Student: The target is transcription elongation factor GreA from Candidatus Dojkabacteria bacterium, possibly one domain of it.
Target sequence: MQPKLLLTQEGFDELEKELNERISVTRNKIADDIDHARQQGDLSENAAYKAAMEAKEFNENRIAKIEDMLKNAEISVASKGKKVDIGKTVTLVIKGDSKPIEFQIVGHSEADPAQRKISPESPIGSALMGKKEGDKVLVELPAGSVEYLIKKVN
Starting binder, a 73-residue minibinder: SEEEEARRELEELSDLGLTALYYIAKLERDWAREFRGGSPEERRRLAEHAEANFERNKRVYERRMEERRRERQ

Structure prediction before any mutation:
Amino acid sequence: MQPKLLLTQEGFDELEKELNERISVTRNKIADDIDHARQQGDLSENAAYKAAMEAKEFNENRIAKIEDMLKNAEISVASKGKKVDIGKTVTLVIKGDSKPIEFQIVGHSEADPAQRKISPESPIGSALMGKKEGDKVLVELPAGSVEYLIKKVN
Amino acid sequence: SEEEEARRELEELSDLGLTALYYIAKLERDWAREFRGGSPEERRRLAEHAEANFERNKRVYERRMEERRRERQ
Repeated sequence: MQPKLLLTQEGFDELEKELNERISVTRNKIADDIDHARQQGDLSENAAYKAAMEAKEFNENRIAKIEDMLKNAEISVASKGKKVDIGKTVTLVIKGDSKPIEFQIVGHSEADPAQRKISPESPIGSALMGKKEGDKVLVELPAGSVEYLIKKVN
Repeated sequence: SEEEEARRELEELSDLGLTALYYIAKLERDWAREFRGGSPEERRRLAEHAEANFERNKRVYERRMEERRRERQ
């Protein structure tokens, strides 16, 4: 049994796009490469044929993996809910401080720590995932633990 | 500019808030250096942006701590 893969709609769409491209374009290109290599002579010693067959194996394995990922994917479609999830903006306040800090949870392809767009796989992103407004989050730092209060999830 | 606005945002934080964000930026930078997901280009971009963010936080943090040392003289 595989663990659930949490994705934004955008992340899910990117995987679907890759899958479709590999099935409809890349597979056909590899088939053409195999045919072209066959026309060039002795197949048992043909480096182009061998490379095309390796590309075929890689492409088919990737297709199977993407299909499995999409089957096990959990899309964050609770955009109206208050649970921290990919695509949400989380407003935090440090215990003892009044100034809010905002983080947006995004996929790694969109991550930009300078703009506080963070991955759910990062230290702060993973600590926030699944939390709700009113929850407290403890972040362990070298200088000690810091407690955040989740004020808003939009 | 976006860089100037980001710096001002940090400068407006309390001492506690600035300290927390500095260490968070450090954790995120360390994680980004070791991240192995996505394409090589995505990894490089993430690491570069995490480094830049950490350096910005560090500069503001260190200036604040120097100001506090001077105030205690």
Every structure and every verdict on binding here is computed, not measured. Step 1 makes G17S and E28A in helix 2 of the binder and G38S in a loop. Relative to the best design so far, here the start, is their predicted effect to raise or to lower binding?

Tutor: The predictions say lower, and by a large margin. The model finds no reliable placement for this variant, so there are no new contacts to read. In the start, binder Glu28 hydrogen-bonds to the target's Ser122 and the backbone of Ile124. Alanine's side chain can do neither, which may contribute. Gly17 and Gly38 make only slight contacts, and the three mutations are not separated.

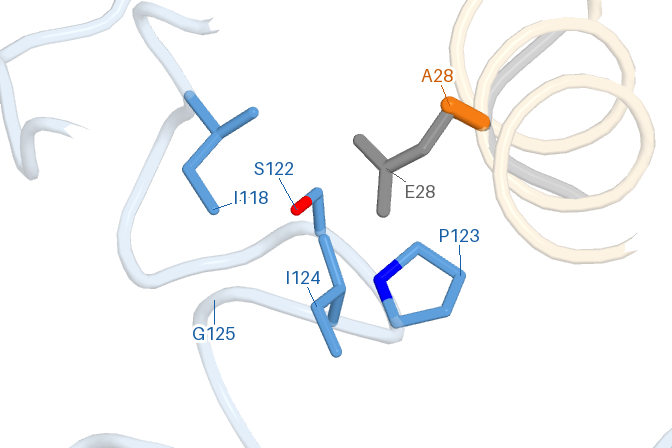
Binder mutation E28A, old side chain gray and new one orange, with target residues Ser122, Pro123 and Ile124 among those in blue. These views use one predicted model apiece and draw its polar contacts as dashes; only those that persist from model to model count as bonds in the text.

Student: Step 2 returns to the start and makes S14R in a loop, L16N in helix 2 and R45L in helix 3. Is this variant predicted to bind the target weaker or stronger?

Tutor: Much weaker, by prediction, and again without a trustworthy pose. Before the change, Ser14 hydrogen-bonds to the target's Asp97, Leu16 rests on Ile94, and Arg45 hydrogen-bonds to the backbone of Ala111. Leucine at 45 has no polar side chain to replace that last bond, and asparagine at 16 is a poorer partner for greasy Ile94. Either could matter; the step cannot say which.

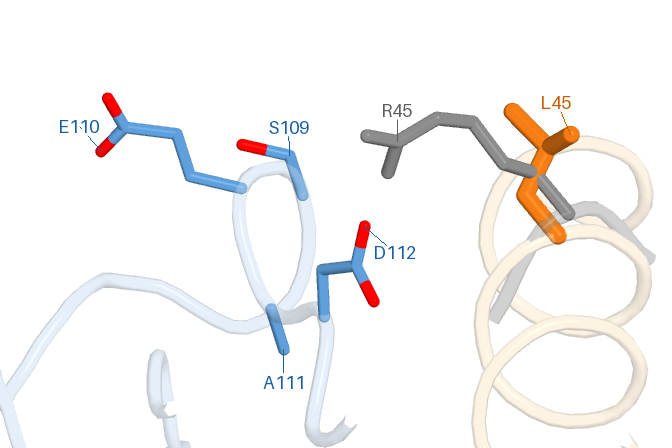
Binder mutation R45L beside target residues Ser109, Glu110, Ala111 and Asp112.

Student: Step 3, also from the start, pairs E28L in helix 2 with G38V in the loop. Is complex formation predicted to be favoured or disfavoured?

Tutor: Strongly disfavoured, the model predicts. Leu28 loses both of Glu28's hydrogen bonds and only grazes the target's Ser122, Pro123 and Ile124. Val38 does gain contact with His108, but binder Trp31 loses its hydrogen bond to the backbone of Glu121. A likely reason is that leucine's nonpolar side chain cannot replace the lost polar bonds.

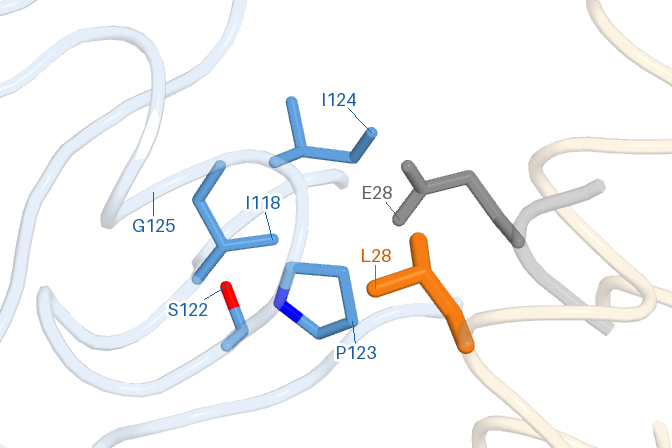
Binder mutation E28L near target residues Ser122, Pro123 and Ile124.

Student: Step 4 starts from the same design and makes E9R in helix 1, E28Q in helix 2 and L46A in helix 3. How does its predicted affinity for the target compare?

Tutor: It is predicted to fall far short. Gln28 keeps all of Glu28's contacts, so the visible damage lies elsewhere. Glu9 forms a salt bridge with the target's Arg116, whereas Arg9 brings positive charge towards positive charge. Ala46 is too short to keep Leu46's contact with Pro113. Repulsion at Arg116 is a plausible cause, though L46A may share the blame.

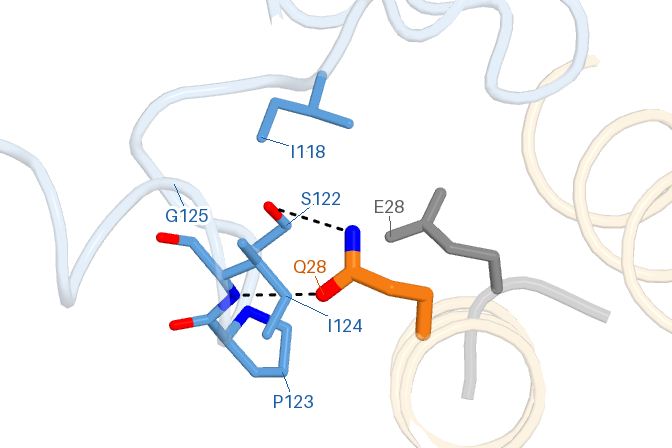
Binder mutation E28Q with target residues Ser122, Pro123 and Ile124.

Student: Step 5 makes E2R in helix 1, I24T in helix 2 and R56Y in helix 3, still on the start. How should it be ranked?

Tutor: Above the best design so far, according to the predictions, so all three mutations are carried forward. Arg2 now hydrogen-bonds to the backbone of the target's Gln115 and lies against that residue, where Glu2 had only a slight contact. Thr24 stays against Ile124 and adds a hydrogen bond to Tyr148. Tyr56 has no steady contact. The new polar bonds probably help, but the gain belongs to the set.

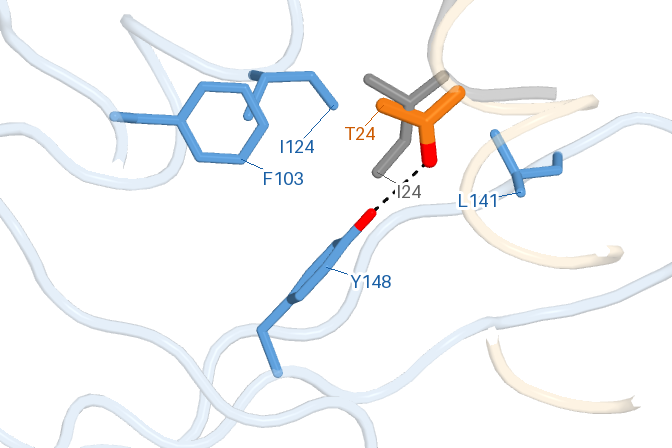
Binder mutation I24T among target residues Phe103, Ile124, Leu141 and Tyr148.

Student: On that new best design, step 6 makes E3D and E9Q in helix 1 and L13S in the following loop. Are these predicted to raise or lower binding?

Tutor: The model predicts that they lower it. Gln9 has no charge, so the salt bridge with the target's Arg116 goes. Ser13 loses Leu13's contact with Ile101, and Asp3, one carbon shorter than glutamate, only skims Ala114. Losing charge pairing and greasy contact together may explain the drop, but the shares are unknown.

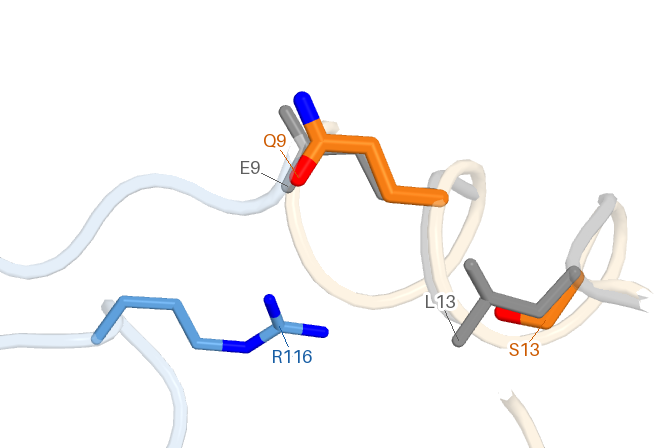
Binder mutations E9Q and L13S, with target residue Arg116.

Student: Step 7 goes back to the step 5 design and makes E9Q in helix 1, L13M in the loop and E28Y in helix 2. Is the predicted binding weaker or stronger?

Tutor: Probably neither; the prediction is roughly equal, and the step 5 design stays. Gln9 again gives up the salt bridge with Arg116. Met13 swaps Ile101 for the target's Lys99. Tyr28 loses Glu28's hydrogen bonds but lies against Pro113, Ile118 and Ser122. Its broad aromatic surface may compensate, so Glu28's bonds look replaceable in this combination.

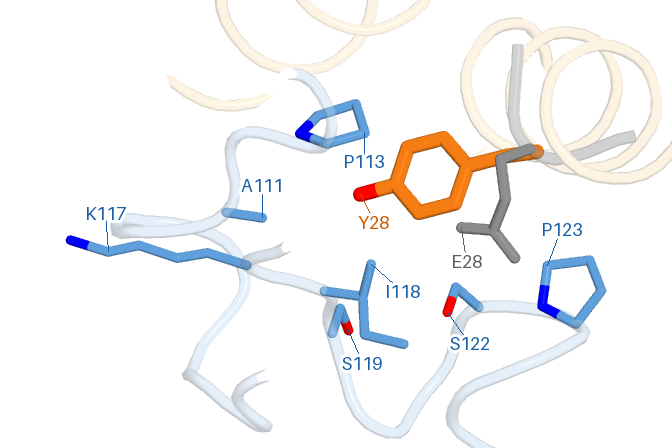
Binder mutation E28Y near target residues Pro113, Ile118 and Ser122.

Student: Step 8 makes R2E in helix 1, G17A in helix 2 and F35A in a loop, on the same design. Is complex formation predicted to be favoured or disfavoured?

Tutor: Strongly disfavoured, by prediction. Glu2 gains a salt bridge with the target's Lys117 but comes near Glu14, a like charge, and drops the bond to Gln115's backbone. Ala17 touches the target as slightly as Gly17 did. Ala35 is too small to hold Phe35's contact with His108. That lost aromatic contact may weigh heavily, though it is not tested alone.

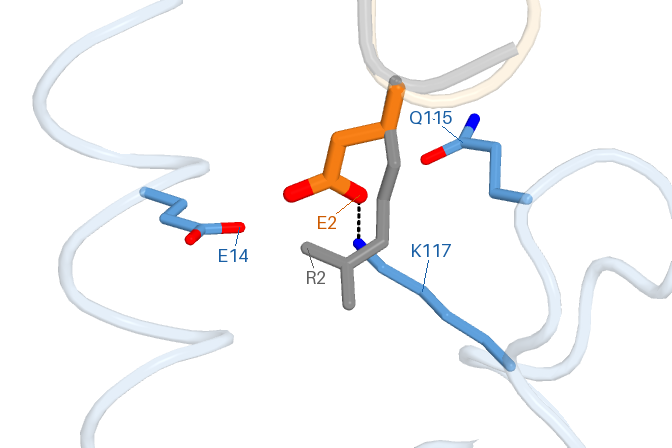
Binder mutation R2E around target residues Glu14, Gln115 and Lys117.

Student: Step 9 uses the step 5 design again, with L27Y in helix 2 and Y56R in helix 3. How does its predicted affinity compare?

Tutor: It falls far short in the predictions. Locally, Tyr27 looks sound: it keeps Leu27's contacts with the target's Pro123 and Leu141 and adds Val139. Arg56 makes only slight contact. Meanwhile Arg2 loses its hold on Gln115, and Glu3 its contact with Ala114. The contacts do not show why these distant losses follow, or fully explain so large a drop.

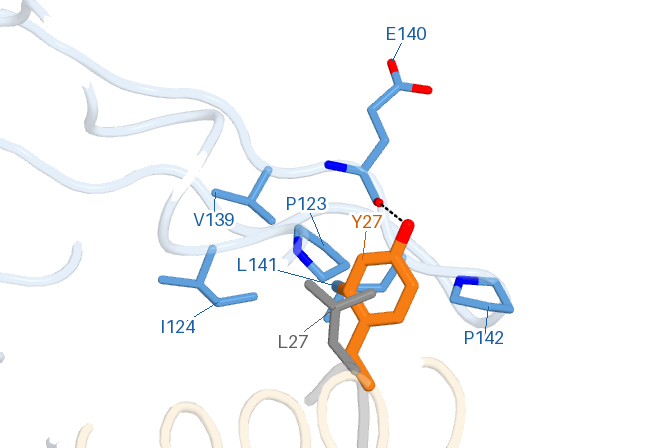
Binder mutation L27Y near target residues Pro123, Val139 and Leu141.

Student: Step 10 makes G17E and L27Y in helix 2 and A50G in helix 3, from that same design. How should it be ranked?

Tutor: Far below the best design so far, the model predicts. The whole binder shifts on the target. Glu17 reaches Ile94 and Ile101 but sits near Asp97, negative beside negative. Tyr27 now meets His108, Glu121, Ser122 and Pro123, and Gly50 loses a slight contact with Pro113. Repulsion at Asp97 may help push the binder out of place.

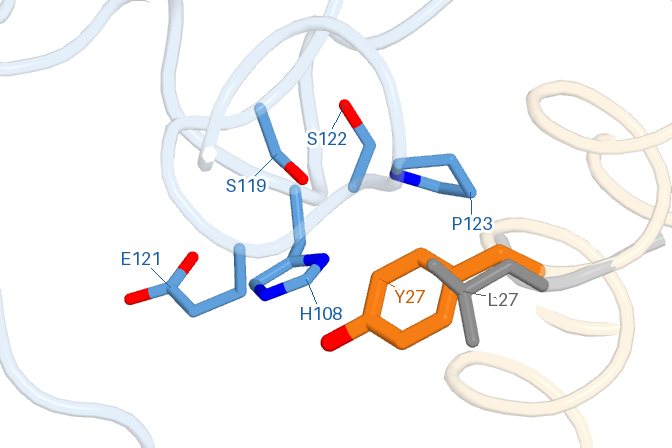
Binder mutation L27Y in the shifted pose, beside target residues His108, Glu121, Ser122 and Pro123.

Student: Step 11, from the step 5 design, makes A6D in helix 1 and S14K in the loop. Is the pair predicted to raise or lower binding?

Tutor: The prediction is that it lowers binding greatly, with no dependable placement. Until now Ala6 lies against the target's Arg116 and its backbone hydrogen-bonds there, while Ser14 bonds to Asp97 through both backbone and side chain. Both new residues carry charge opposite to their old partners, so charge alone does not explain the failure. Larger side chains in these close contacts may be the trouble.

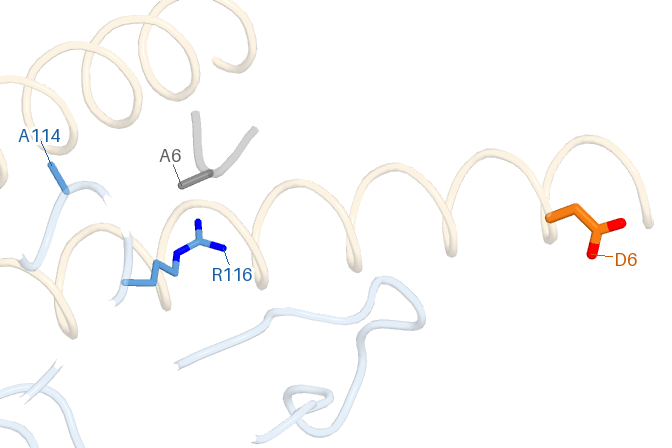
Binder mutation A6D beside target residues Ala114 and Arg116.

Student: Step 12 makes S14A in the loop and L21Y in helix 2, on the same design. Is it predicted to bind weaker or stronger?

Tutor: Much weaker, by prediction, and the pose is again unreliable. Ala14 cannot make Ser14's side-chain hydrogen bond to the target's Asp97. Leu21 had rested on Ile94, Ile101 and Tyr148, and tyrosine is bulkier and more polar. Either change could hurt that site, but nothing here separates them.

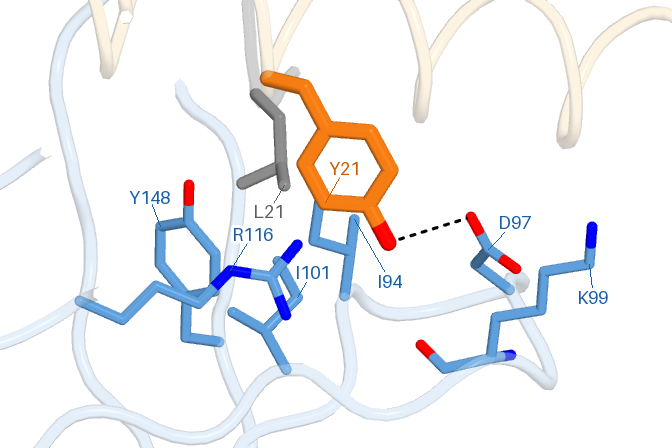
Binder mutation L21Y among target residues Ile94, Ile101 and Tyr148.

Student: Step 13 makes L27Y in helix 2 and H49Y in helix 3, still on the step 5 design. Is complex formation predicted to be favoured or disfavoured?

Tutor: Favoured, the predictions say, so both mutations join the best design so far. Tyr27 stays against the target's Pro123 and gains a hydrogen bond to the backbone of Glu140. Tyr49 keeps contact with Asp112 but loses His49's hydrogen bond. Tyr27's added bond is a likely contributor, yet the same mutation sits in the losing steps 9 and 10, so its value may depend on its companions.

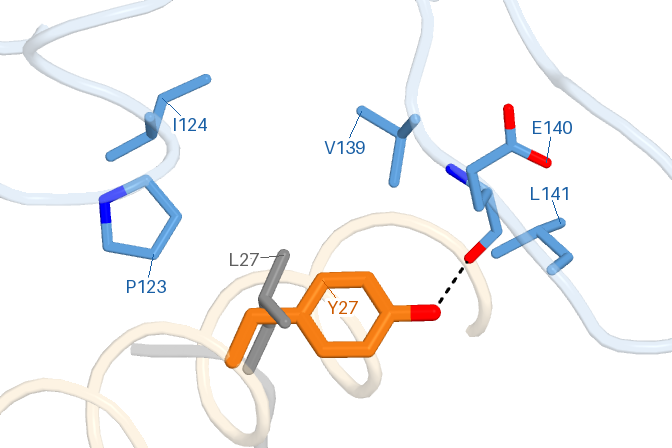
Binder mutation L27Y with target residues Pro123, Val139, Glu140 and Leu141.

Student: On this newer design, step 14 makes L10K in helix 1, L21V in helix 2 and Y49W in helix 3. How does its predicted affinity compare?

Tutor: It is predicted to fall far short. Trp49 actually touches more of the target, meeting Ala111, Asp112 and Pro113. But Val21, smaller than leucine, only brushes Ile101 and Tyr148, and Lys10 has no steady contact. Ala6 also loses its hold on Arg116. The weaker greasy contact at 21 may contribute; extra contact at 49 does not rescue the set.

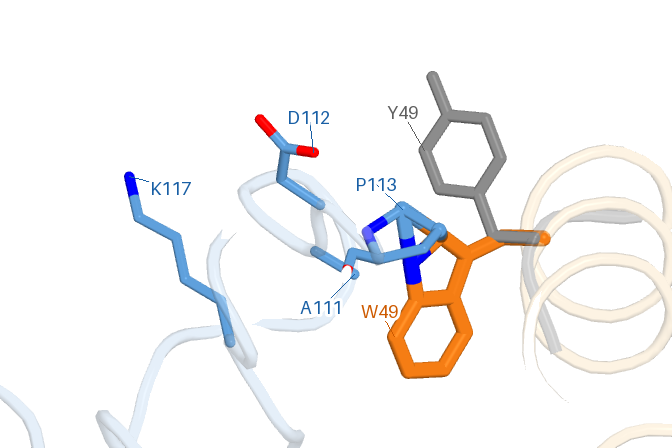
Binder mutation Y49W near target residues Ala111, Asp112 and Pro113.

Student: Step 15 makes Y27F and W31R, both in helix 2, on the step 13 design. How should it be ranked?

Tutor: Far below, by prediction. Phe27 still lies against the target's Pro123 and adds Leu141 and Pro142, but without tyrosine's hydroxyl it loses the bond to Glu140's backbone. Arg31 keeps only Pro123, giving up Trp31's contacts with Ser119, Glu121 and Ser122 and its bond to Glu121's backbone. Losing tryptophan's broad aromatic surface is probably costly, though the two mutations come together.

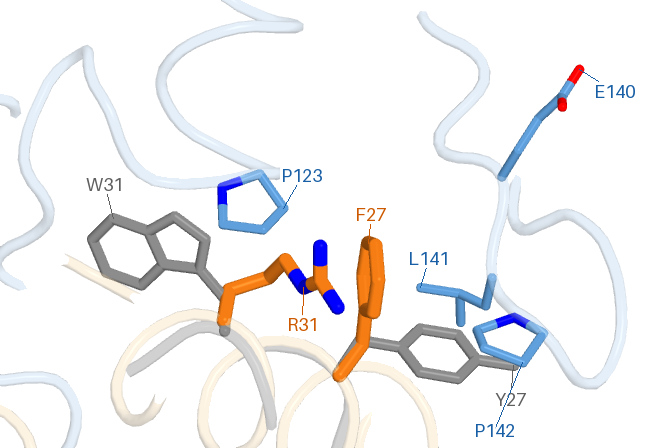
Binder mutations Y27F and W31R beside target residues Pro123, Glu140, Leu141 and Pro142.

Student: Step 16 takes the step 13 design and makes L13R in the loop and G17Y at the start of helix 2. Is the predicted effect to raise or to lower binding?

Tutor: To lower it, the model predicts. Arg13 forms a salt bridge with the target's Asp97 and a hydrogen bond to Lys99's backbone, but leaves Ile101. Tyr17 lies against Ile94, Asp97 and Ile101, while position 17 loses its backbone bond to Asp97. Helix 1 also loses contacts with Ala114, Gln115 and Arg116. Those losses may outweigh the local gains.

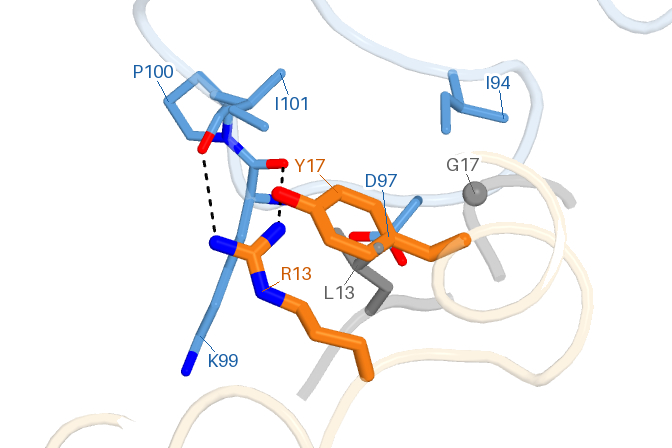
Binder mutations L13R and G17Y around target residues Ile94, Asp97, Lys99 and Ile101.

Student: Step 17, on the step 13 design, makes Y27R and E34R in helix 2 and F35R in the next loop. Is the predicted binding weaker or stronger?

Tutor: Probably neither; the model places it about level, and the step 13 design stays. Arg27 keeps both of Tyr27's interactions, with the target's Pro123 and Glu140's backbone. Arg35 stays on His108, adding a hydrogen bond there and a salt bridge with Glu121. Residue 34 touches nothing steadily before or after. Small losses at Glu9, Trp31 and Glu42 may offset the gains.

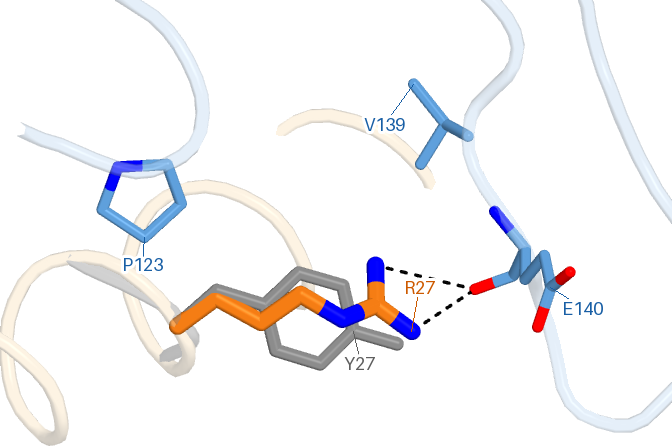
Binder mutation Y27R near target residues Pro123, Val139 and Glu140.

Student: Step 18 makes L13T and S14D in the loop and L21P in helix 2, on the step 13 design. Is complex formation predicted to be favoured or disfavoured?

Tutor: Strongly disfavoured, in the predictions, with no pose to rely on. Leu13 and Leu21 both rest on the target's Ile101 beforehand, and Ser14 bonds to Asp97. Asp14 would put negative charge near negative charge, and proline tends to disrupt a helix. Any of these could be responsible.

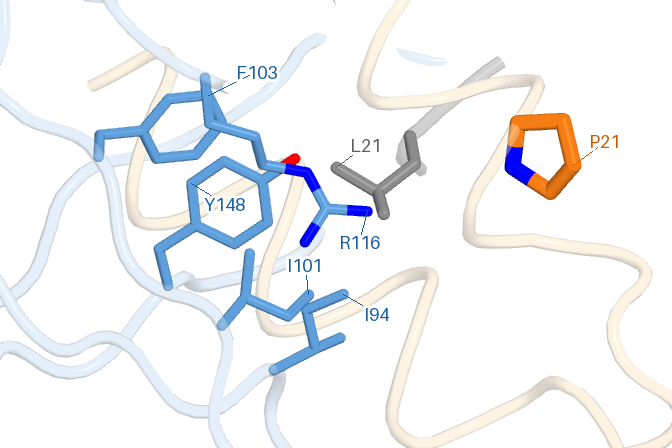
Binder mutation L21P near target residues Ile94, Ile101 and Tyr148.

Student: Which design finishes best?

Tutor: The step 13 design, carrying E2R, I24T, L27Y, H49Y and R56Y, is predicted to bind far better than the start.
Final binder sequence: SREEEARRELEELSDLGLTALYYTAKYERDWAREFRGGSPEERRRLAEYAEANFEYNKRVYERRMEERRRERQ

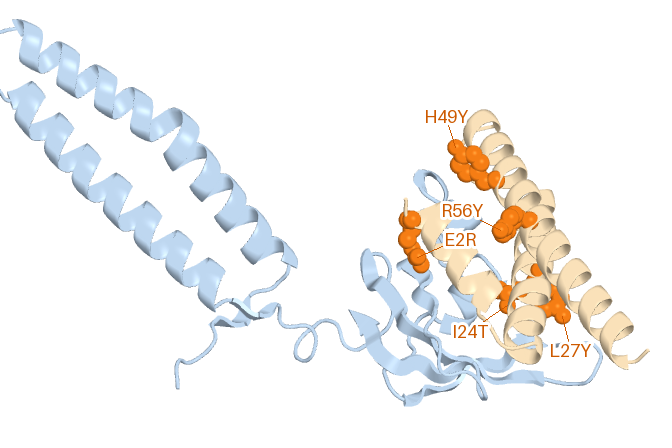
The whole final complex, target pale blue and binder pale orange, with side chains that differ from the start as orange spheres.

Student: So what does this target want from a binder?

Tutor: The predictions favor a greasy centre with polar anchors around it. Leu21 should stay leucine against the target's Ile101, since tyrosine, valine and proline all sit in losing sets. Position 13 favors a long, nonpolar side chain: methionine is tolerated, while serine, threonine and arginine accompany losses. Trp31 looks worth keeping across Ser119 to Pro123, though its only replacement came with Y27F.

Around that centre, Ser14 and Gly17 suit the space near Asp97; every substitution tried at either belongs to a losing set. Position 27 favors a side chain that rests on Pro123 and also bonds to Glu140's backbone, as tyrosine and arginine do. Position 28 does well with glutamate, and tyrosine is tolerated. Thr24 and Arg2 belong to the winning set, bonding to Tyr148 and to the backbone near Gln115. Glu9 suits Arg116, though a set with glutamine there is once predicted to come out level. Near His108, position 35 accepts phenylalanine or arginine, while alanine falls in a losing set.

What to avoid is negative charge near Asp97, positive charge at position 9 facing Arg116, and bulk or charge at Ala6. Most of these mutations were tested in company, so they are leads for single-mutation tests, not settled rules.